User: A phenylalanine on a helix marks this site on a putative DNA-binding, helix-turn-helix domain protein from a viral metagenome. The binder is an antibody Fv.

Target: MSENTRRNDLDIAANIVRLAKDGMRKTHIQFGANLSWSLTVRYLKKMVSGGLLVIESDKQYYATKEGKRWLGYYDRMMAVTPEELVS

Starting design: VH: EVQLVESGAEVKKPGSSVKVSCMASGGSISDYIISWVRQAPGQGLEWMGGILQKYGIVNYAQKFQGRVTITADASTSTVYMELSSLRSEDTAVYYCARLDLYDGGDDDDDDGDVWGQGTTVTVSS VL: QSALTQPASLSGSPGQSITISCSGSSSGFDDENEFSWYQQHPGKAPKLIIYDDSKRPSGVSDRLSGSKSGTTASLTISGLQAEDEADYYCSSIVESNTAVFGGGTKLTVL

Predicted complex (target, then binder):
């Protein structure tokens, strides 16, 4: 297994929270996050269960208050992370 | 209701490029994925790529990666598809479309698909 | 592979029922995929007739029905009529975040 077989799960989750800030459909999240259908379903289920997202009656996914706070921590961490460590 | 109107037919030489436009009327397209789908004479439908302009997101089918470029101009509600390094096999009708696969499933209104009328591109060899 | 496989042609007599199959490869599809069906008459753009596996857009006859089993979608046309003679395409979103169409089925009404 090479270097990139490990997920950048946090990177994917952060992207999804960012896409879903003002609501986004599952298919638009798949399109924007460049994920397979199966991975999209799995991430969304985990992120809803973990409280980062909520699905509303309009069938869109929204970042929760907790999801937006988590994204803020992610962005601040990445802003000070040396590029050598993220490649 | 939104309508998609495409630019006129094109005749091109091998090795050149073609740029087809798709203008929306009767509504905005920035919140929707606009796809390009082509159909060679007597052949089936082939998805080439799509754009979700609001977020600046573009995806391409792997077959066309490197040869197709999809862009949009929000001020004119127009999407463009440019296909480069044309070959005779690229002779086809090129459709722009809002596909239900990406934008369907609403509560009380299944908007369905919206398709342009198609643009015939002929690559003479 | 990642392709949707349809029979190239089918025929039926007026009043009969026919079913068009659309099989997704295991490398590109699973049971979570949702399928659409399109009808295309000569010289015209495709028209959506089934979405979300089995739902019909407004204005589509209830003679057309869709279903799915695993990674295989089916379109059934009952009470076949001359105007049903057309090309039919299935479509879905695959693992590469792209829409794909089946190769199409030419339906002839004899």
């Amino acid at each position: 297994m090479s270097e990139n077989t490990r997920r950048n799960d946090l990177d994917i989750a952060a992207n999804i929270v960012r896409l879903a800030k003002d609501g986004m459909r599952k298919t638009h999240i798949q399109f924007g996050a460049n994920l397979s259908w199966s991975l999209t379903v799995r991430y969304l289920k985990k992120m809803v269960s973990g409280g980062l997202l909520v699905i509303e009656s309009d069938k869109q996914y929204y970042a929760t208050k907790e999801g937006k706070r988590w994204l803020g921590y992610y962005d601040r961490m990445m802003a000070v992370t040396p590029e050598e460590l993220v490649s | 209701e939104v309508q998609l109107v495409e630019s006129g037919a094109e005749v091109k030489k091998p090795g050149s490029s073609v740029k087809v436009s798709c203008m929306a009327s009767g509504g905005s397209i920035s919140d929707y994925i606009i796809s390009w789908v082509r159909q060679a004479p007597g052949q089936g439908l082939e998805w080439m790529g799509g754009i979700l302009q609001k977020y600046g997101i573009v995806n391409y089918a792997q077959k066309f990666q490197g040869r197709v470029t999809i862009t949009a101009d929000a001020s004119t509600s127009t999407v463009y598809m440019e296909l480069s390094s044309l070959r005779s096999e690229d002779t086809a009708v090129y459709y722009c479309a809002r596909l239900d696969l990406y934008d369907g499933g609403d509560d009380d209104d299944d908007d369905g698909d919206v398709w342009g009328q198609g643009t015939t591109v002929t690559v003479s060899s | 592979q990642s392709a949707l496989t349809q029979p190239a042609s089918l025929s039926g007599s007026p009043g009969q029922s026919i079913t068009i199959s659309c099989s997704g490869s295991s490398s590109g599809f699973d049971d979570e995929n949702e399928f659409s069906w399109y009808q295309q008459h000569p010289g015209k753009a495709p028209k959506l007739i089934i979405y979300d596996d089995s739902k019909r857009p407004s204005g589509v006859s209830d003679r057309l029905s869709g279903s799915k089993s695993g990674t295989t979608a089916s379109l059934t046309i009952s009470g076949l009529q001359a105007e049903d003679e057309a090309d039919y395409y299935c479509s879905s979103i695959v693992e590469s975040n792209t829409a794909v169409f089946g190769g199409g089925t030419k339906l002839t009404v004899l």

Expert: All structures and binding effects here are computed and would need confirming by experiment. H: and L: mark the binder's heavy and light chains, each numbered sequentially; unprefixed residues are the target's.

User: H:Ile57 rests against Phe31 and Gly32, while L:Ile93 grazes Thr27 and Gln30. Is binding impaired by H:p.Ile57Phe + L:p.Ile93Gln?

Expert: No, predicted binding is enhanced, making this the incumbent, the design to build on. H:Phe57 also reaches Leu19 and Met24, and L:Gln93 hydrogen-bonds to Gln30. Wider hydrophobic coverage, the polar pairing or both may help.

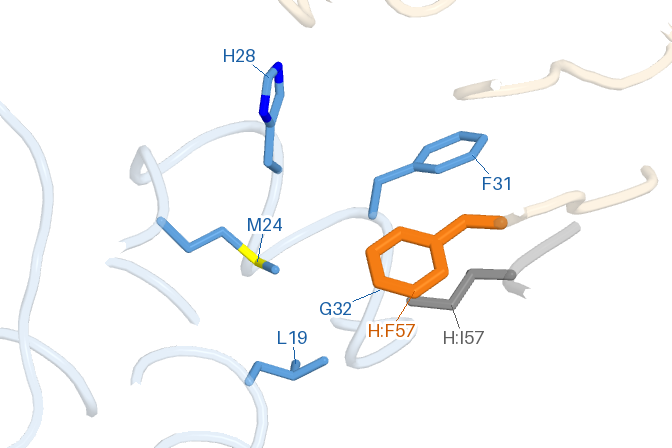
H:p.Ile57Phe, old side chain gray and new orange, with target Leu19, Met24, Phe31 and Gly32 in blue. The close-ups each come from a single predicted structure, whose polar contacts are dashed; the discussion ignores those that don't recur across predictions.

User: H:Asp31's backbone bonds to His28, H:Leu52 contacts His28 and Phe31, and H:Phe57 covers that hydrophobic patch. With H:p.Asp31Trp + H:p.Leu52Ile + H:p.Phe57Leu, is binding stronger or weaker?

Expert: Much weaker, by prediction. No reliable pose emerges, so contacts cannot explain why.

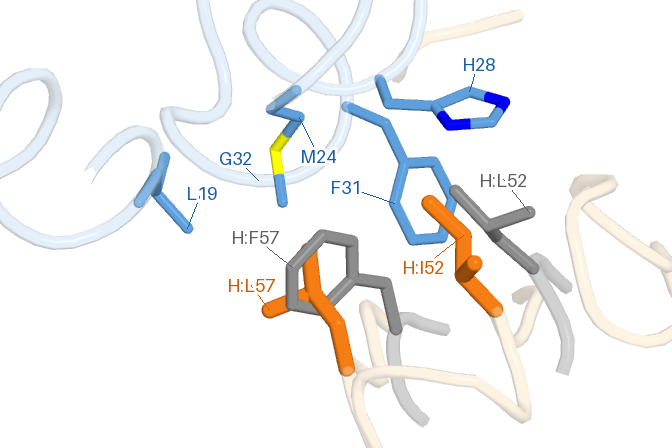
H:p.Phe57Leu + H:p.Leu52Ile with Leu19, Met24, His28 and Phe31.

User: H:Asn59 touches Phe31 and bonds to its backbone; L:Asp30 pairs with Arg42. Is H:p.Leu52Phe + H:p.Asn59Trp + L:p.Asp30Ser a downgrade?

Expert: Yes, a large predicted downgrade. Both aromatics keep the old contacts and H:Trp59 adds Asn34, but the Arg42 salt bridge and two light-chain contacts with Gln30 disappear. The added bulk may displace neighbors.

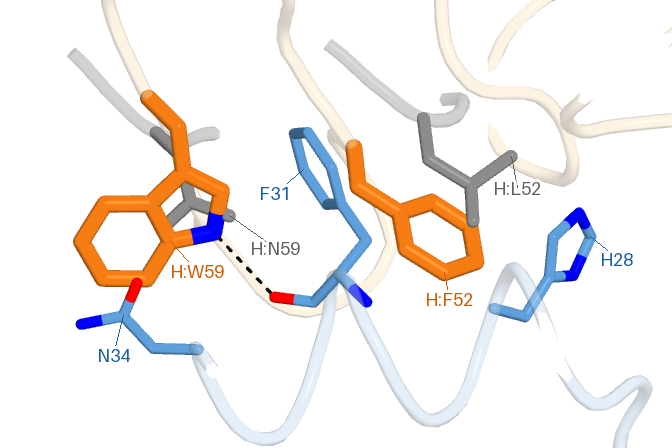
H:p.Asn59Trp + H:p.Leu52Phe with His28, Phe31 and Asn34.

User: H:Asp31 and H:Leu52 both meet His28, and H:Gly105 skims Lys59. Does H:p.Asp31Glu + H:p.Leu52Ala + H:p.Gly105Asn bind less or more avidly?

Expert: Far less avidly, as modelled. H:Glu31 loses the backbone bond, H:Ala52 hardly reaches His28, and H:Asn105 finds no lasting partner. Thinner packing probably outweighs a new salt bridge from H:Asp109 to Lys59.

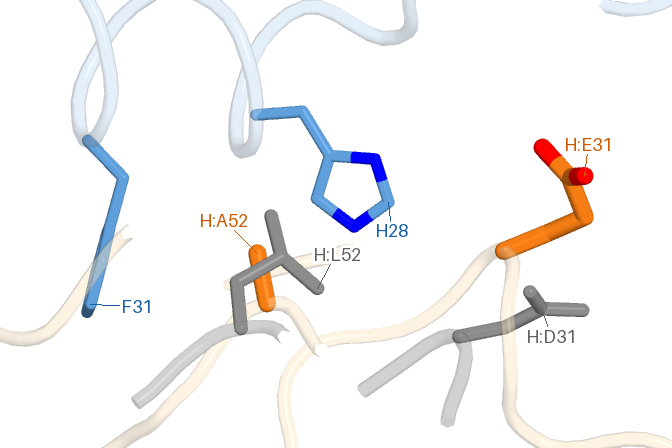
H:p.Leu52Ala + H:p.Asp31Glu with His28 and Phe31.

User: H:Val58 only brushes Phe31, as H:Gly104 does Arg25 and Thr27, and L:Val94 does Ser36. True or false: H:p.Val58Ile + H:p.Gly104Asp + L:p.Val94Gly costs binding.

Expert: False; it gains predicted binding and becomes the incumbent. Contacts stay faint, and L:Gln93 loses its Gln30 bond, so the cause is unclear. H:Asp104 may benefit from positive Lys59 nearby, and L:Gly94 may let its loop settle beside Ser36 and Trp37.

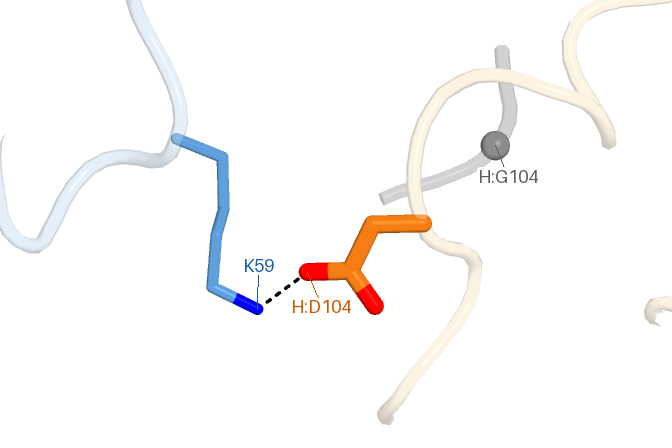
H:p.Gly104Asp with Lys59, the old binder overlaid on the new pose.

User: L:Asn97 lies against Gln30 and Phe31; L:Thr98 has no stable contact. Is L:p.Asn97Leu + L:p.Thr98His a weaker or stronger partner?

Expert: Weaker, the prediction suggests. L:Leu97 merely grazes Gln30 and L:His98 stays unengaged, so the lost packing apparently goes unreplaced.

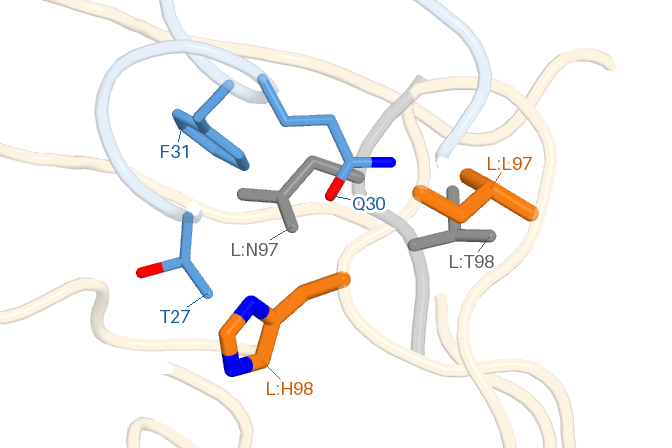
L:p.Asn97Leu + L:p.Thr98His with Thr27, Gln30 and Phe31.

User: H:Asn59 bonds to Phe31's backbone, while H:Asp100 holds nothing steadily. Is binding impaired by H:p.Asn59Pro + H:p.Asp100Glu?

Expert: Yes, severely, in the model. H:Pro59 still touches Phe31 but cannot donate a hydrogen bond, a likely cost. H:Glu100 remains unengaged.

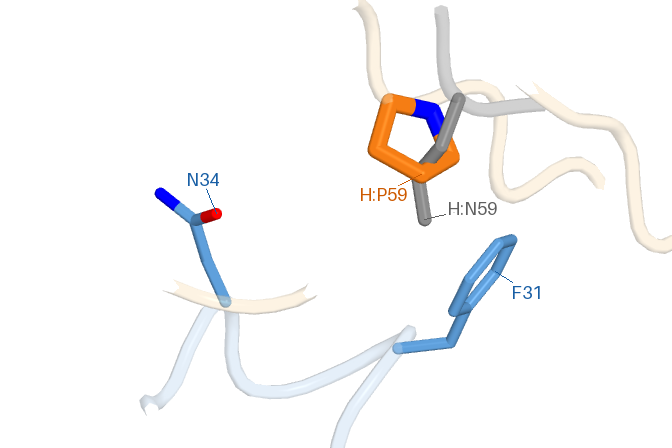
H:p.Asn59Pro with Phe31 and Asn34.

User: H:Phe57 covers its patch, L:Glu32 engages Trp37, Val41 and Lys45, and L:Gly94 skims Gln30, Ser36 and Trp37. Stronger or weaker with H:p.Phe57Val + L:p.Glu32Asp + L:p.Gly94Ile?

Expert: Predicted binding is far weaker. L:Asp32 preserves its contacts, but H:Val57 gives up Leu19 and Met24, and L:Ile94 disengages. Valine seems too short to span the patch.

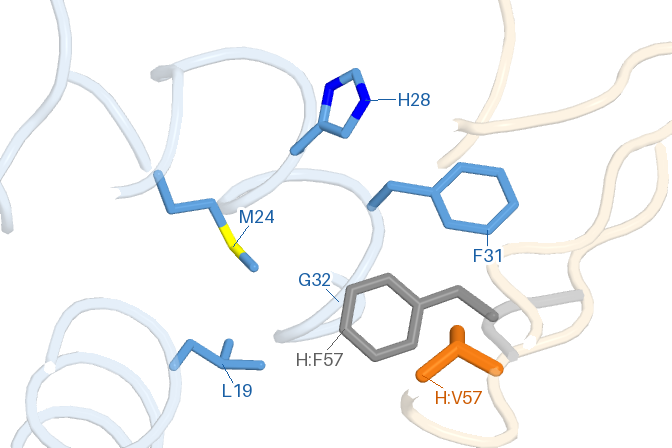
H:p.Phe57Val with Leu19, Met24, Phe31 and Gly32.

User: L:Asn33 brushes Trp37 and Ser38, L:Asn97 meets Gln30 and Phe31, and L:Thr98 is free. Is L:p.Asn33Gly + L:p.Asn97Leu + L:p.Thr98His a downgrade?

Expert: No, a predicted upgrade and the new incumbent. L:Leu97 settles against Leu35 and Ser36, and L:His98 grazes Gln30. L:Gly94 bonds backbone to backbone with Ser38, L:Gln93 regains Gln30, and framework H:Trp47 meets Phe31. The other two mutations fare worse without L:Gly33, so it makes the difference here, perhaps by giving the loops room to reseat.

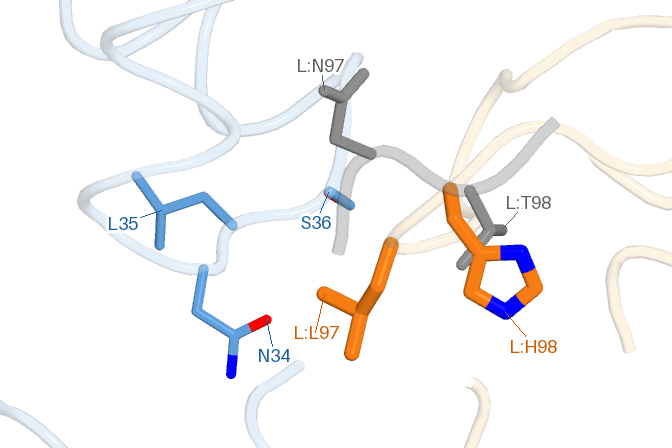
L:p.Asn97Leu + L:p.Thr98His with Asn34, Leu35 and Ser36, the old binder overlaid on the new pose.

User: H:Tyr102 contacts Thr27 and Phe31, H:Asp104 now lies along Arg25 to Thr27, and L:Leu97 meets Leu35 and Ser36. Does H:p.Tyr102Glu + H:p.Asp104Ser + L:p.Leu97Glu bind less or more avidly?

Expert: Much less avidly, as computed. H:Glu102 bonds to Lys26 and Thr27 but abandons Phe31, H:Ser104 lets go, and L:Glu97 only skims Gln30. The new bonds seemingly cannot repay the lost packing.

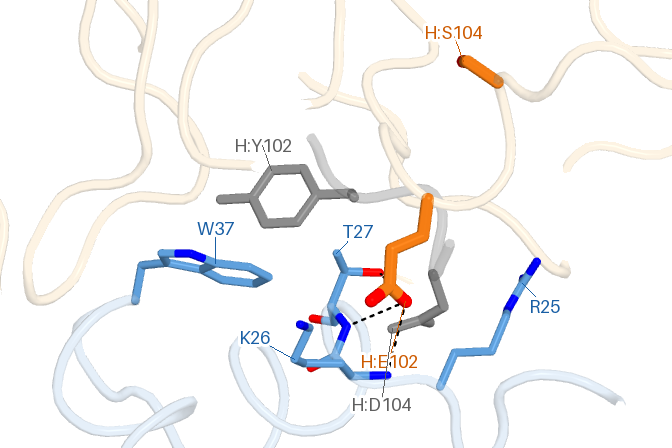
H:p.Tyr102Glu + H:p.Asp104Ser with Arg25, Lys26 and Thr27, the old binder overlaid on the new pose.

User: L:Asp30 grazes Ser38 and Arg42, L:Gly94 bonds to Ser38, and L:Leu97 covers Leu35 and Ser36. True or false: L:p.Asp30Leu + L:p.Gly94Pro + L:p.Leu97Arg costs binding.

Expert: True; much predicted binding is lost. The pose shifts, L:Leu30 disengages, L:Arg97 moves to Asn34, and the Ser38 bond vanishes. Proline's rigid backbone, lacking an amide hydrogen, may not suit that pairing.

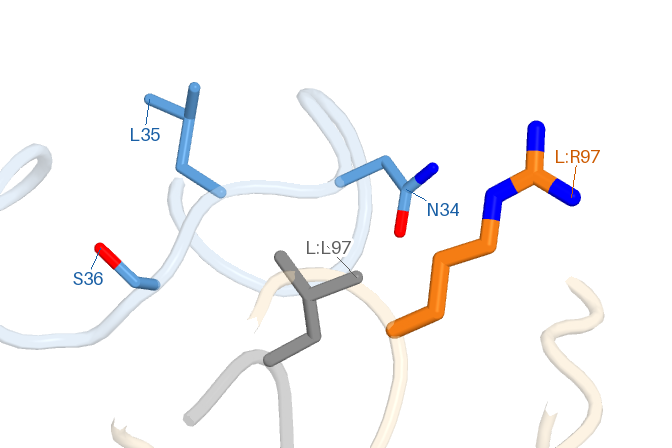
L:p.Leu97Arg with Asn34, Leu35 and Ser36.

User: H:Tyr102 holds Thr27 and Phe31, L:Asp30 skims Ser38 and Arg42, and L:Ser96 pairs backbones with Trp37. Is H:p.Tyr102Trp + L:p.Asp30Ser + L:p.Ser96Asp a weaker or stronger partner?

Expert: Far weaker, the model indicates. H:Trp102 keeps both contacts and L:Ser30 brushes Ser38, but L:Asp96 loses Trp37. That, with reduced packing at His28 and Val41, may explain the drop.

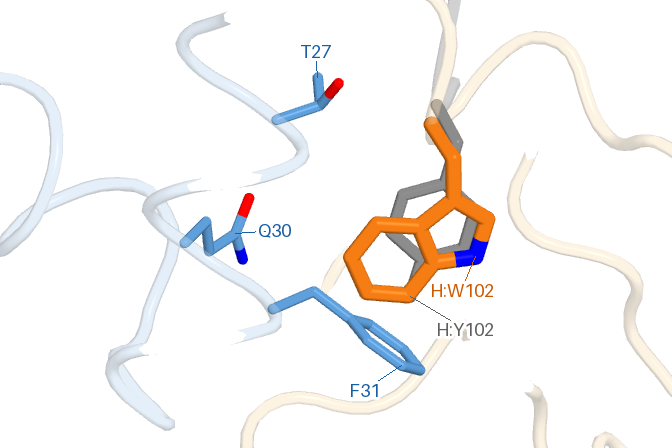
H:p.Tyr102Trp with Thr27, Gln30 and Phe31.

User: H:Ile58 grazes Phe31, L:Phe29 grazes Arg42, and L:Gly94 bonds to Ser38. Is binding impaired by H:p.Ile58Thr + L:p.Phe29Ile + L:p.Gly94Thr?

Expert: Yes, predicted binding falls sharply. H:Thr58 stays marginal, L:Ile29 disengages, and L:Thr94 loses the Ser38 bond. The binder shifts, losing heavy-chain contacts at Thr27 and His28, possibly because a branched side chain distorts the light-chain loop.

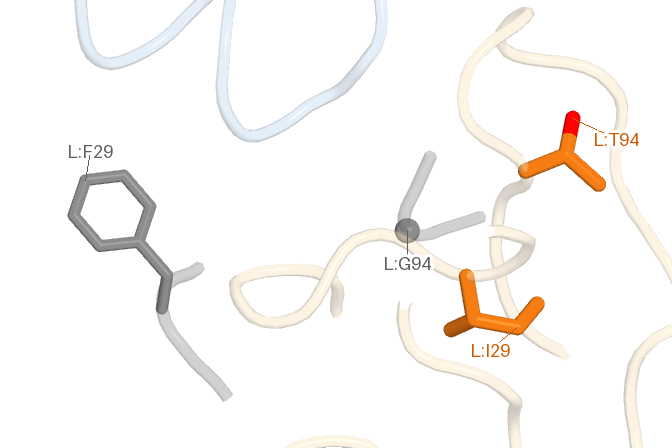
L:p.Gly94Thr + L:p.Phe29Ile, the old binder overlaid on the new pose, with no target residue close enough to draw.

User: H:Leu52 rests on His28, H:Asp106 forms a salt bridge with Lys59, and L:Asp30 brushes Ser38 and Arg42. Stronger or weaker with H:p.Leu52Asn + H:p.Asp106Tyr + L:p.Asp30Asn?

Expert: Much weaker, by prediction. H:Tyr106 meets Arg25 and L:Asn30 bonds to Ser38, probably too little to offset the lost charge pair and H:Asn52's faint hold on His28.

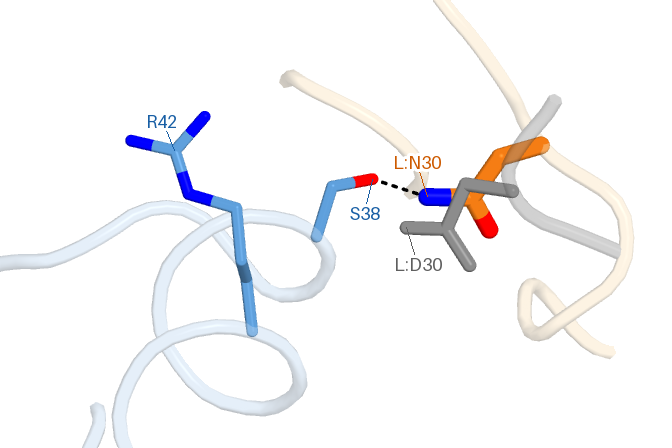
L:p.Asp30Asn with Ser38 and Arg42.

User: H:Asn59 bonds to Phe31's backbone, and L:Gly33 just reaches Trp37. Is H:p.Asn59Tyr + L:p.Gly33Ile a downgrade?

Expert: Yes, a steep predicted downgrade. H:Tyr59 touches Phe31 and Asn34 but bonds to Gly32's backbone instead, and L:Ile33 has no stable contact. The pose moves, suggesting too much bulk at one or both positions.

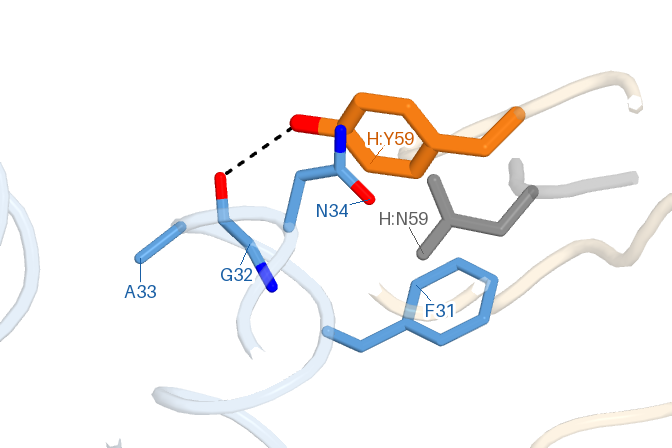
H:p.Asn59Tyr with Phe31, Gly32 and Asn34.

User: Which design comes out best overall?

Expert: The one carrying H:p.Ile57Phe + H:p.Val58Ile + H:p.Gly104Asp + L:p.Asn33Gly + L:p.Ile93Gln + L:p.Val94Gly + L:p.Asn97Leu + L:p.Thr98His. It is predicted to bind far better than the start, with a confidently modelled interface.

Final design: VH: EVQLVESGAEVKKPGSSVKVSCMASGGSISDYIISWVRQAPGQGLEWMGGILQKYGFINYAQKFQGRVTITADASTSTVYMELSSLRSEDTAVYYCARLDLYDDGDDDDDDGDVWGQGTTVTVSS VL: QSALTQPASLSGSPGQSITISCSGSSSGFDDEGEFSWYQQHPGKAPKLIIYDDSKRPSGVSDRLSGSKSGTTASLTISGLQAEDEADYYCSSQGESLHAVFGGGTKLTVL

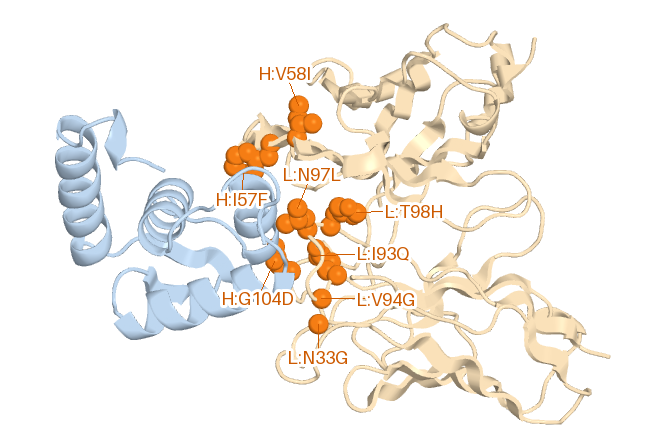
The final complex, target pale blue and binder pale orange, with side chains changed from the start as orange spheres.

User: What does this target want from a binder?

Expert: The predictions favor hydrophobic and aromatic side chains around Phe31 and His28: H:Ile33, H:Trp47, H:Leu52, H:Tyr55 and H:Tyr102, with H:Phe57 extending to Leu19 and Met24. Amides supply hydrogen bonds, from H:Asn59 to Phe31's backbone and L:Gln93 to Gln30. Acids suit the basic flank, where H:Asp104 bonds to Thr27 while H:Asp106 and H:Asp107 pair with Lys59. Along Leu35 to Ser38, they favor small L:Gly33 and L:Gly94, backbone hydrogen bonds, and L:Leu97 provided L:Gly33 accompanies it.

Because the mutations come in groups, most individual effects remain inferences. Still, the predictions argue against shrinking H:Phe57, replacing H:Leu52 or H:Asn59, putting a charge in place of L:Leu97, or enlarging either of those glycines.